# Shaping a minibinder for a fungal nucleoside phosphorylase domain

A cysteine at the tip of a largely hydrophobic strand marks this site on the target, a nucleoside phosphorylase domain-containing protein from Agaricomycetes. Every structure and binding effect described here is computed, not measured.

Target sequence: MKDLIVDANFPRSLDERVYHLGIRPGEVANRIITVGSPSRAQSIAACLDVSPVPFTLSSERGFLTITGRYHGVPVSIVSIGMGHPNADFFVREVRECLDGDMVVVRLGSCGALIDVPVGSVVVPKSSIAITRNYDYDFARGSAGEPPYRISKPVDADSDLHTALQRALRRTRPGGLEVHVVDDIMNASADSFYSSQGRQTSFPDHNESLLEQVKGTHPDLGSLEVRGAAFSPAGDS

Starting 80-residue minibinder: GGIIKIQVFVYDKDGNLLLEKTLFIDDDDPDNPITEDDLNNIKVKIDEEKDEDGNIIFVDIAIQIGDREPKMFIPIPKSN

Structure prediction before any mutation:
Amino acid sequence: MKDLIVDANFPRSLDERVYHLGIRPGEVANRIITVGSPSRAQSIAACLDVSPVPFTLSSERGFLTITGRYHGVPVSIVSIGMGHPNADFFVREVRECLDGDMVVVRLGSCGALIDVPVGSVVVPKSSIAITRNYDYDFARGSAGEPPYRISKPVDADSDLHTALQRALRRTRPGGLEVHVVDDIMNASADSFYSSQGRQTSFPDHNESLLEQVKGTHPDLGSLEVRGAAFSPAGDS
Amino acid sequence: GGIIKIQVFVYDKDGNLLLEKTLFIDDDDPDNPITEDDLNNIKVKIDEEKDEDGNIIFVDIAIQIGDREPKMFIPIPKSN
């Protein structure tokens, strides 16, 4: 099916649906849970109120939006897949369908935790990026060029970090208590395989990468694949 | 294995990013391991606290994996 495009800067269908997600105002809520797959979105949606029946839209571009109520409160569950481009489509297009502030909670998985007790909630104090150096000749090696770049650390907002620690330790109805680990650095890698130091059949020149990172940053405690950047300006 | 990543983002009405926070939960206990059924039964509750002008000052998030004890956390958006 061909859509008639009426605005080259922000493509929309003739019925005012946004280009990738296919939603329009009234079809998404200000409280949003995002996940990487439609099956996970459907599983979470089973928790929504049965009445009124949730709105569901599966776009031709692979996005699934489920909008209903949880104990009367409007909530959307959106499968946005993986990677920065899909997250960018999501943020920009949902913003055009909403009034007011919006809260997005993305559920995903982490690659590794280092020296962290089982049952802990980990709140990193700082983050670094590990990125593949595309100027490095991975076929032959490059003299004077590293195969990976390690960014300067970016610290979490200290007021927010402290407030979150207090909130996590606060007694709730039901007596919930958690062990909080908050003195570690997170490393966000741009590749599941190469920039996380995994050994595969590709010549990634990464055998000592994690030891090098740990040597420079002894407080390294978590390692993940860089998820979606939900900022229009990118990650800062 | 069952490490859950939680990323929280709060945007204002103009699209400015007020808050970005990443947390990890390792709730995989050898005596009570996280199963596929648990991962397919996650509840997320999001509550906001607002000031008199309607600005979000706290976000209260609870995540429950299957029938396990819920975990609560509050990222605080800062608006000066």
């Amino acid at each position: 099916m061909k859509d008639l495009i009426v605005d080259a800067n922000f493509p929309r269908s003739l019925d005012e649906r946004v280009y990738h997600l296919g939603i329009r105002p009234g079809e998404v809520a200000n409280r949003i849970i995002t996940v990487g797959s439609p099956s996970r979105a459907q599983s979470i949606a089973a928790c929504l109120d049965v009445s009124p029946v949730p709105f569901t839209l599966s776009s031709e571009r692979g996005f699934l939006t489920i909008t209903g109520r949880y104990h009367g409160v409007p909530v959307s569950i959106v499968s946005i897949g993986m990677g920065h481009p899909n997250a960018d489509f999501f943020v920009r297009e949902v913003r055009e369908c909403l009034d007011g502030d919006m809260v997005v909670v993305r559920l995903g998985s982490c690659g590794a935790l280092i020296d962290v007790p089982v049952g802990s909630v980990v709140v990193p104090k700082s983050s670094i990026a590990i990125t593949r150096n595309y100027d490095y000749d991975f076929a032959r090696g490059s003299a004077g060029e590293p195969p990976y770049r390690i960014s300067k650390p970016v610290d979490a907002d200290s007021d927010l970090h402290t407030a979150l620690q207090r909130a996590l330790r606060r007694t709730r109805p039901g007596g919930l208590e958690v062990h909080v680990v908050d003195d570690i650095m997170n490393a966000s890698a741009d590749s599941f395989y190469s920039s996380q130091g995994r050994q595969t059949s590709f010549p990634d020149h990464n055998e000592s990468l994690l030891e090098q990172v740990k040597g420079t940053h002894p407080d390294l405690g978590s390692l993940e694949v860089r998820g979606a950047a939900f900022s229009p300006a990118g990650d800062s | 294995g069952g490490i859950i990543k939680i990323q929280v983002f709060v945007y204002d009405k103009d699209g400015n990013l007020l808050l970005e926070k990443t947390l990890f939960i390792d709730d995989d206990d050898p005596d009570n391991p996280i199963t596929e059924d648990d991962l397919n039964n996650i509840k997320v509750k999001i509550d906001e606290e607002k000031d008199e002008d309607g600005n979000i000052i706290f976000v209260d998030i609870a995540i429950q994996i299957g029938d396990r004890e819920p975990k609560m956390f509050i990222p605080i958006p800062k608006s000066n």

Each trial mutates the baseline, the best design so far. Target residues are labelled as such; all others are the binder's.

## Trial 1

Q: What does K71Q do in strand 5?

A: Predicted affinity decreases, so the baseline stays. K71 grazes target G119 and V121, while Q71 has no lasting partner. Such slight contact does little to explain the loss.

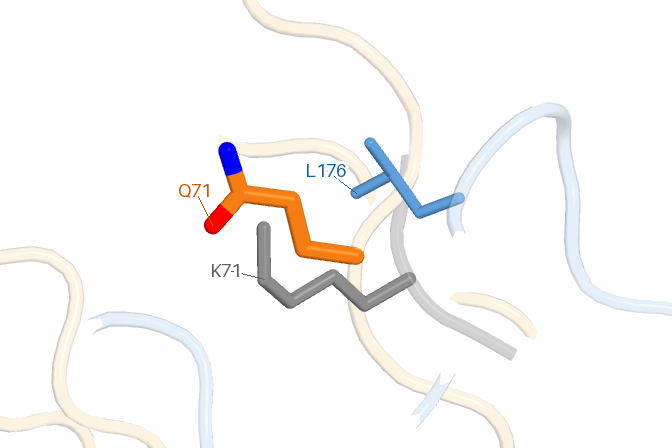
K71Q near target L176, with the old side chain overlaid in gray, the new one orange and the target blue. Only one of the repeated predictions is pictured each time, with dashes for its possible hydrogen bonds; some don't hold up in repeat predictions, and the text doesn't count them.

## Trial 2

Q: How does L19H+P30L+I42H+I61Q fare?

A: It scores far below the baseline and is dropped. Beforehand, I61 rests on target V105, and I42 brushes target I44, C47 and L107. Polar replacements may suit these hydrophobic surroundings badly, but the variant cannot be placed reliably and no mutation is isolated.

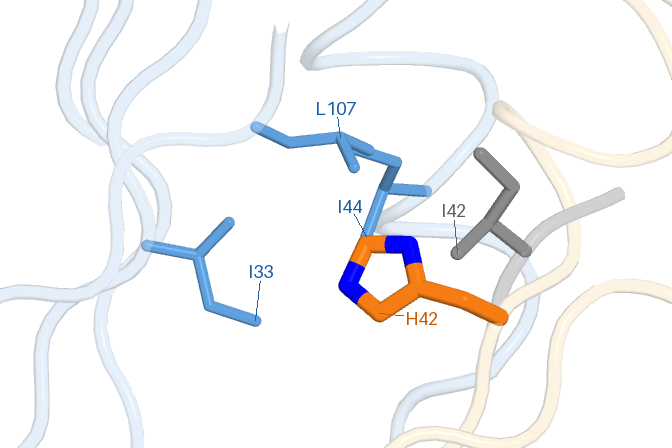
I42H with target I33, I44 and L107.

## Trial 3

Q: What follows from D12W+I25T+I42Y?

A: The variant is a much poorer predicted binder and is discarded. D12's backbone originally hydrogen-bonds to target R95; the new binding geometry is uncertain. Replacing I42 is common to this trial and the previous one, making it a suspect, though unproven.

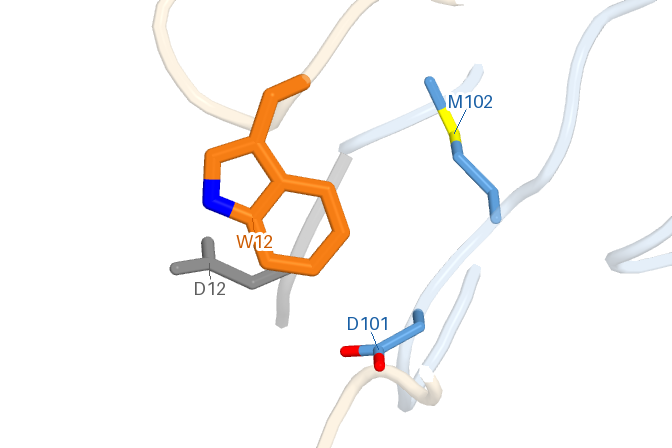
D12W overlaid on the earlier pose, beside target D101 and M102.

## Trial 4

Q: How does K21F+N40D+M72F compare?

A: It scores about level with the baseline, which stands. In strand 2, F21 trades a hydrogen bond to target H161 for packing against target L160. Position 72 switches from target R172 to target V121. These exchanges may balance out.

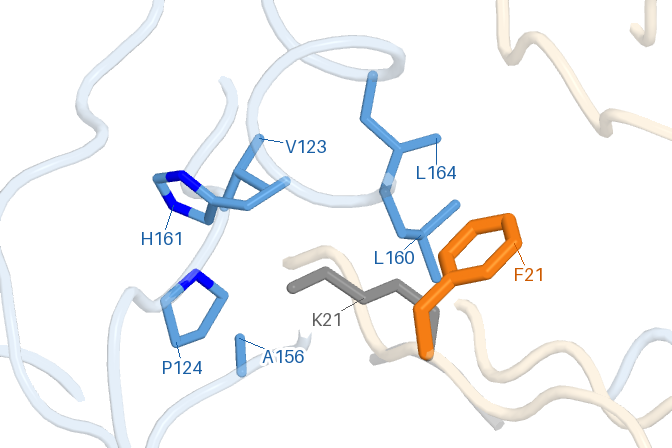
K21F among target residues including L160, H161 and L164.

## Trial 5

Q: What happens with I6Q in strand 1?

A: A weaker binder is expected, so isoleucine stays. I6 lies against target L107, while Q6 reaches both target V105 and L107. Placing a polar amide against two hydrophobic side chains probably costs more than the added contact returns.

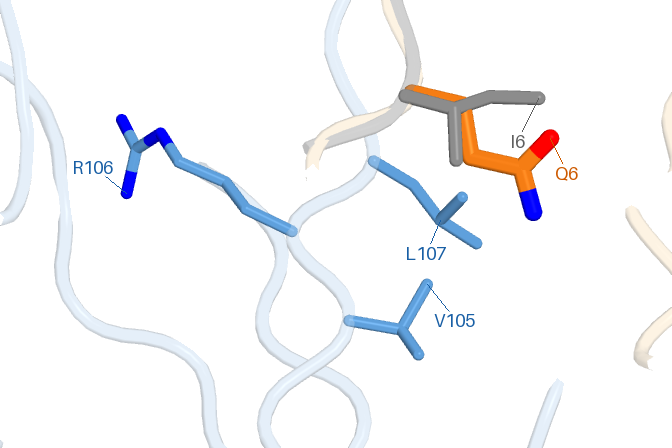
I6Q beside target V105, R106 and L107.

## Trial 6

Q: What is the effect of Y11L+F24Y+P75V?

A: Predicted affinity hardly moves, and nothing is kept. L11 preserves the backbone hydrogen bond to target M102 but loses target V91, V104 and F230. Y24 packs less widely than phenylalanine but gains a hydrogen bond to target E224, perhaps compensating.

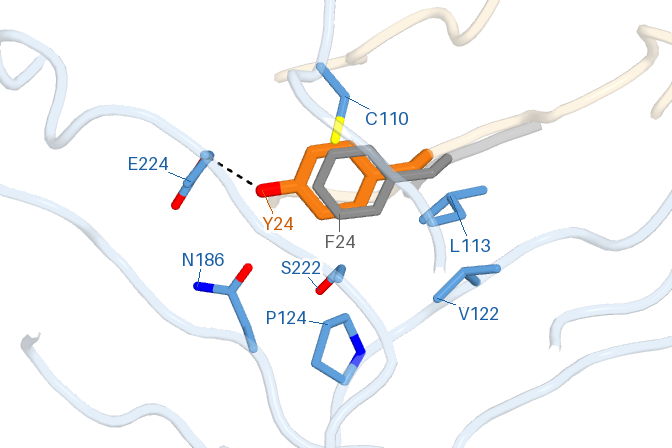
F24Y with target residues including C110, P124 and E224.

## Trial 7

Q: Where does N32D+V44I+K50R land?

A: It scores above the baseline and replaces it. In strand 3, the larger I44 keeps target I33 and also reaches target L107. Unlike the lysine, R50 hydrogen-bonds to the backbone of target D101, despite lying near positively charged target R31. D32 makes no stable contact. Fuller packing and the new bond are both plausible contributors.

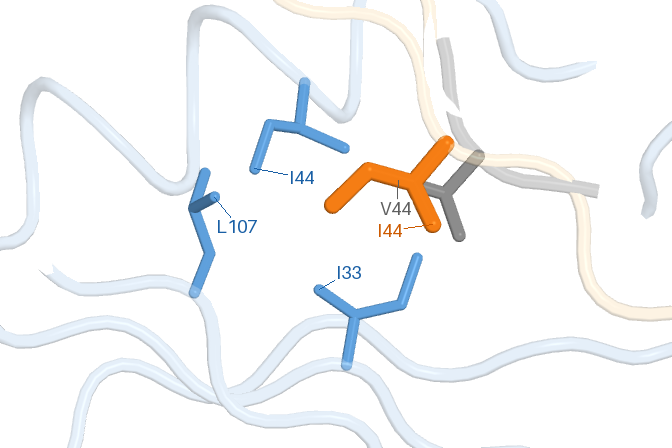
V44I with target I33, I44 and L107.

## Trial 8

Q: What does F24Y+K45W+R50Y+I74L do?

A: Predicted affinity decreases sharply, and the set is rejected. The binder shifts, and position 24's broad packing shrinks to target C110 alone. W45 only skims target Y70, and Y50 loses the bond to target D101. The damage may be cumulative, since F24Y was tolerated in trial 6.

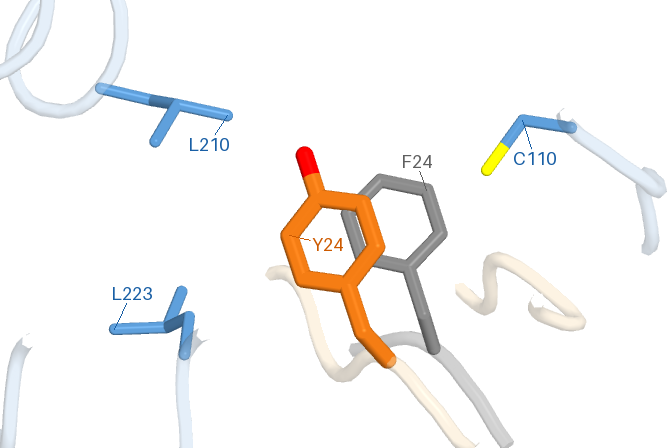
F24Y with target C110, L210 and L223, the old binder overlaid on the new pose.

## Trial 9

Q: How does K5P fare in strand 1?

A: By the model, it is about as likely to bind, and the baseline stays. The salt bridge to target E224 disappears, but the backbone bond to target G108 survives. Proline lacks an amide hydrogen yet still accepts bonds through its carbonyl, which may explain the tolerance.

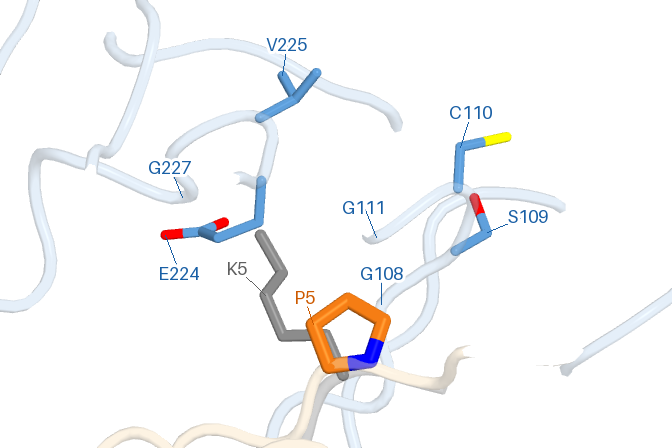
K5P near target residues including G108, S109, G111 and E224.

## Trial 10

Q: What comes of P75F in strand 5?

A: It is a better predicted binder and becomes the baseline. Proline only brushes target A163 and L164, whereas phenylalanine settles against target V181 as the binder repositions. The gain could come from the larger hydrophobic side chain or from freeing the backbone of proline's constraints.

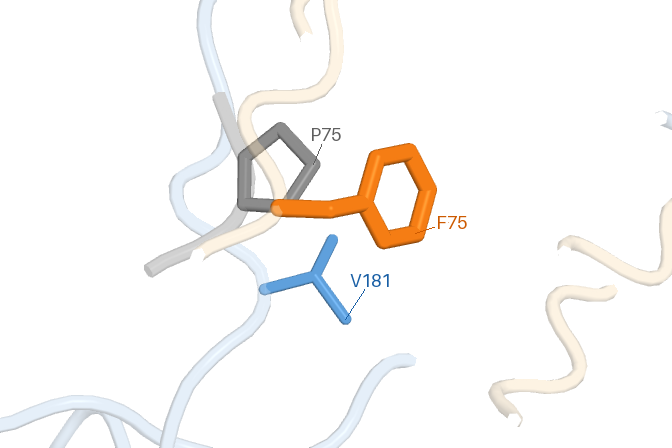
P75F beside target V181, the old binder overlaid on the new pose.

## Trial 11

Q: What happens with I6L?

A: Predicted affinity is essentially unchanged, so the baseline stands. I6 now only skims target V105, R106 and L107, while L6 rests against target V105. Taken with I6Q, this suggests that hydrophobic character matters more here than exact shape.

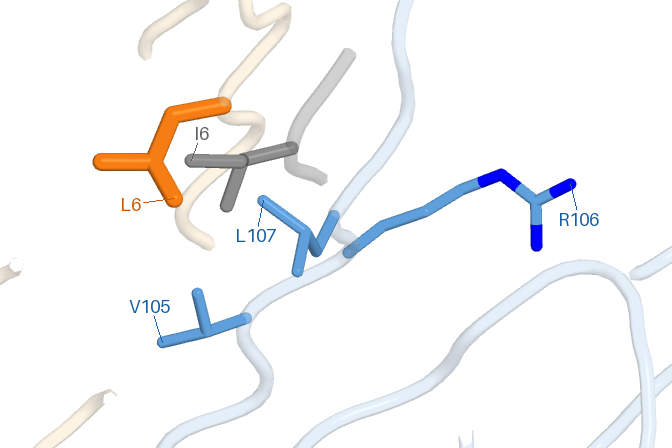
I6L beside target V105, R106 and L107.

## Trial 12

Q: How does F9L+G15Y+T22W compare?

A: It scores below the baseline and is set aside. In a shifted pose, L9 keeps its backbone bond to target V104 but loses the aromatic contact with target F230. Y15 gains target R95 and E96, and W22 lies against target P124 and S127. These mixed changes leave the decline unexplained.

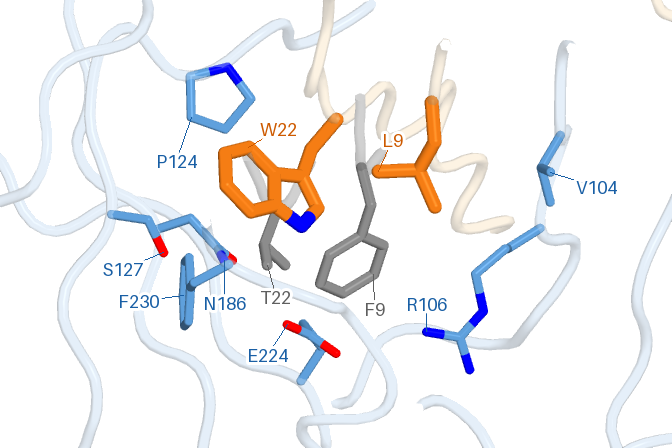
F9L+T22W with target residues including V104, P124, S127 and F230.

## Trial 13

Q: What follows from E49R+F58I+I74L?

A: Expected binding strength is similar, and the baseline remains. The binder shifts: R49 loses the salt bridge to target R166, I58 leaves target A163 and A167, and L74 gives up backbone bonds to target H179 and V181. The contacts do not reveal why this costs so little.

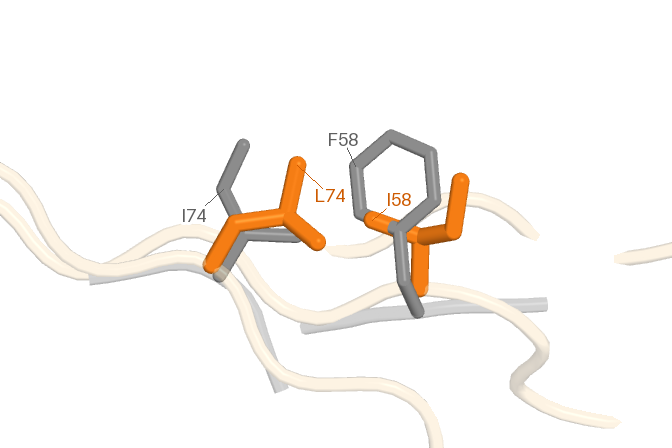
I74L+F58I, the old binder overlaid on the new pose, with no target residue near enough to draw.

## Trial 14

Q: What is the effect of G2Q+I6L+F24Y+K71Q?

A: Predicted affinity increases, and all four mutations carry forward. The binder moves, and Y24 forms backbone bonds with target V121 and V123 while packing against target V116, P117, S120 and V122. Q71 exchanges a salt bridge with target E177 for hydrogen bonds to the backbone of target P124, K125 and S127. L6 meets target V105, and Q2 makes only glancing contact. No mutation earns sole credit, but K71Q's loss in trial 1 suggests that context matters.

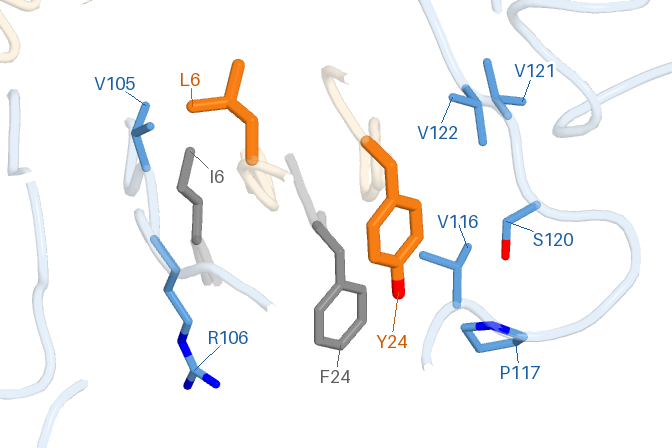
F24Y+I6L with target residues including V105, V116, P117 and V122.

## Trial 15

Q: Where does K13G+N40K+R50K+M72I land?

A: The model finds it far less likely to bind, so the baseline holds. Beforehand, K13 touches target G100, N40's backbone bonds to target S43, and R50 forms a salt bridge with target D101. The variant yields no trustworthy complex, so the cause remains open.

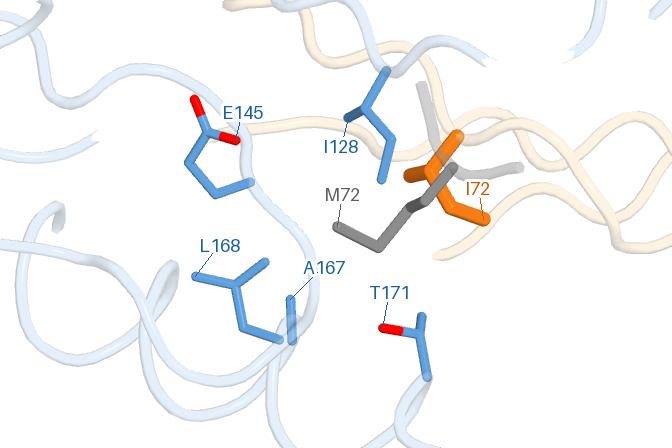
M72I overlaid on the earlier pose, near target residues including I128, A167 and L168.

## What this target wants

The best design comes from trial 14. It carries G2Q+I6L+F24Y+N32D+V44I+K50R+K71Q+P75F, scores far above the start and has a confidently predicted interface.

Final sequence: GQIIKLQVFVYDKDGNLLLEKTLYIDDDDPDDPITEDDLNNIKIKIDEERDEDGNIIFVDIAIQIGDREPQMFIFIPKSN

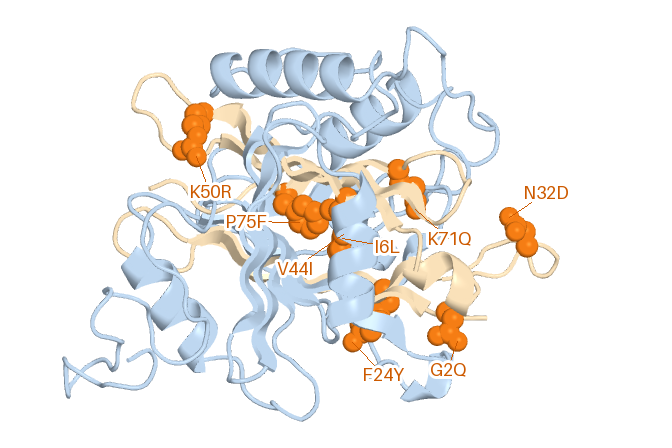
The final complex, with the target pale blue, the binder pale orange and mutated side chains as orange spheres.

The predictions favor backbone pairing along two binder strands. I3, K5, Q7, F9 and Y11 bond to alternating target residues from C110 to M102, while Y24 and D26 pair with target V121, V123 and K125.

They also favor hydrophobic side chains at positions 6, 42, 44, 46 and 61, covering target I33, V103, V105 and L107. Phenylalanine is preferred over proline at 75, although its packing against target V181 does not persist in the final pose. Around this core, the best model has arginine at 50 facing target D101, glutamine at 71 bonding to the loop around target K125, and acidic residues at 47, 48, 49 and 60 facing target R31, R166 and R170, though E49 appears dispensable.

The predictions argue against glutamine at 6. More tentatively, because the mutations came in groups, they discourage polar or bulky rings at 42, a polar residue at 61, and giving up arginine at 50.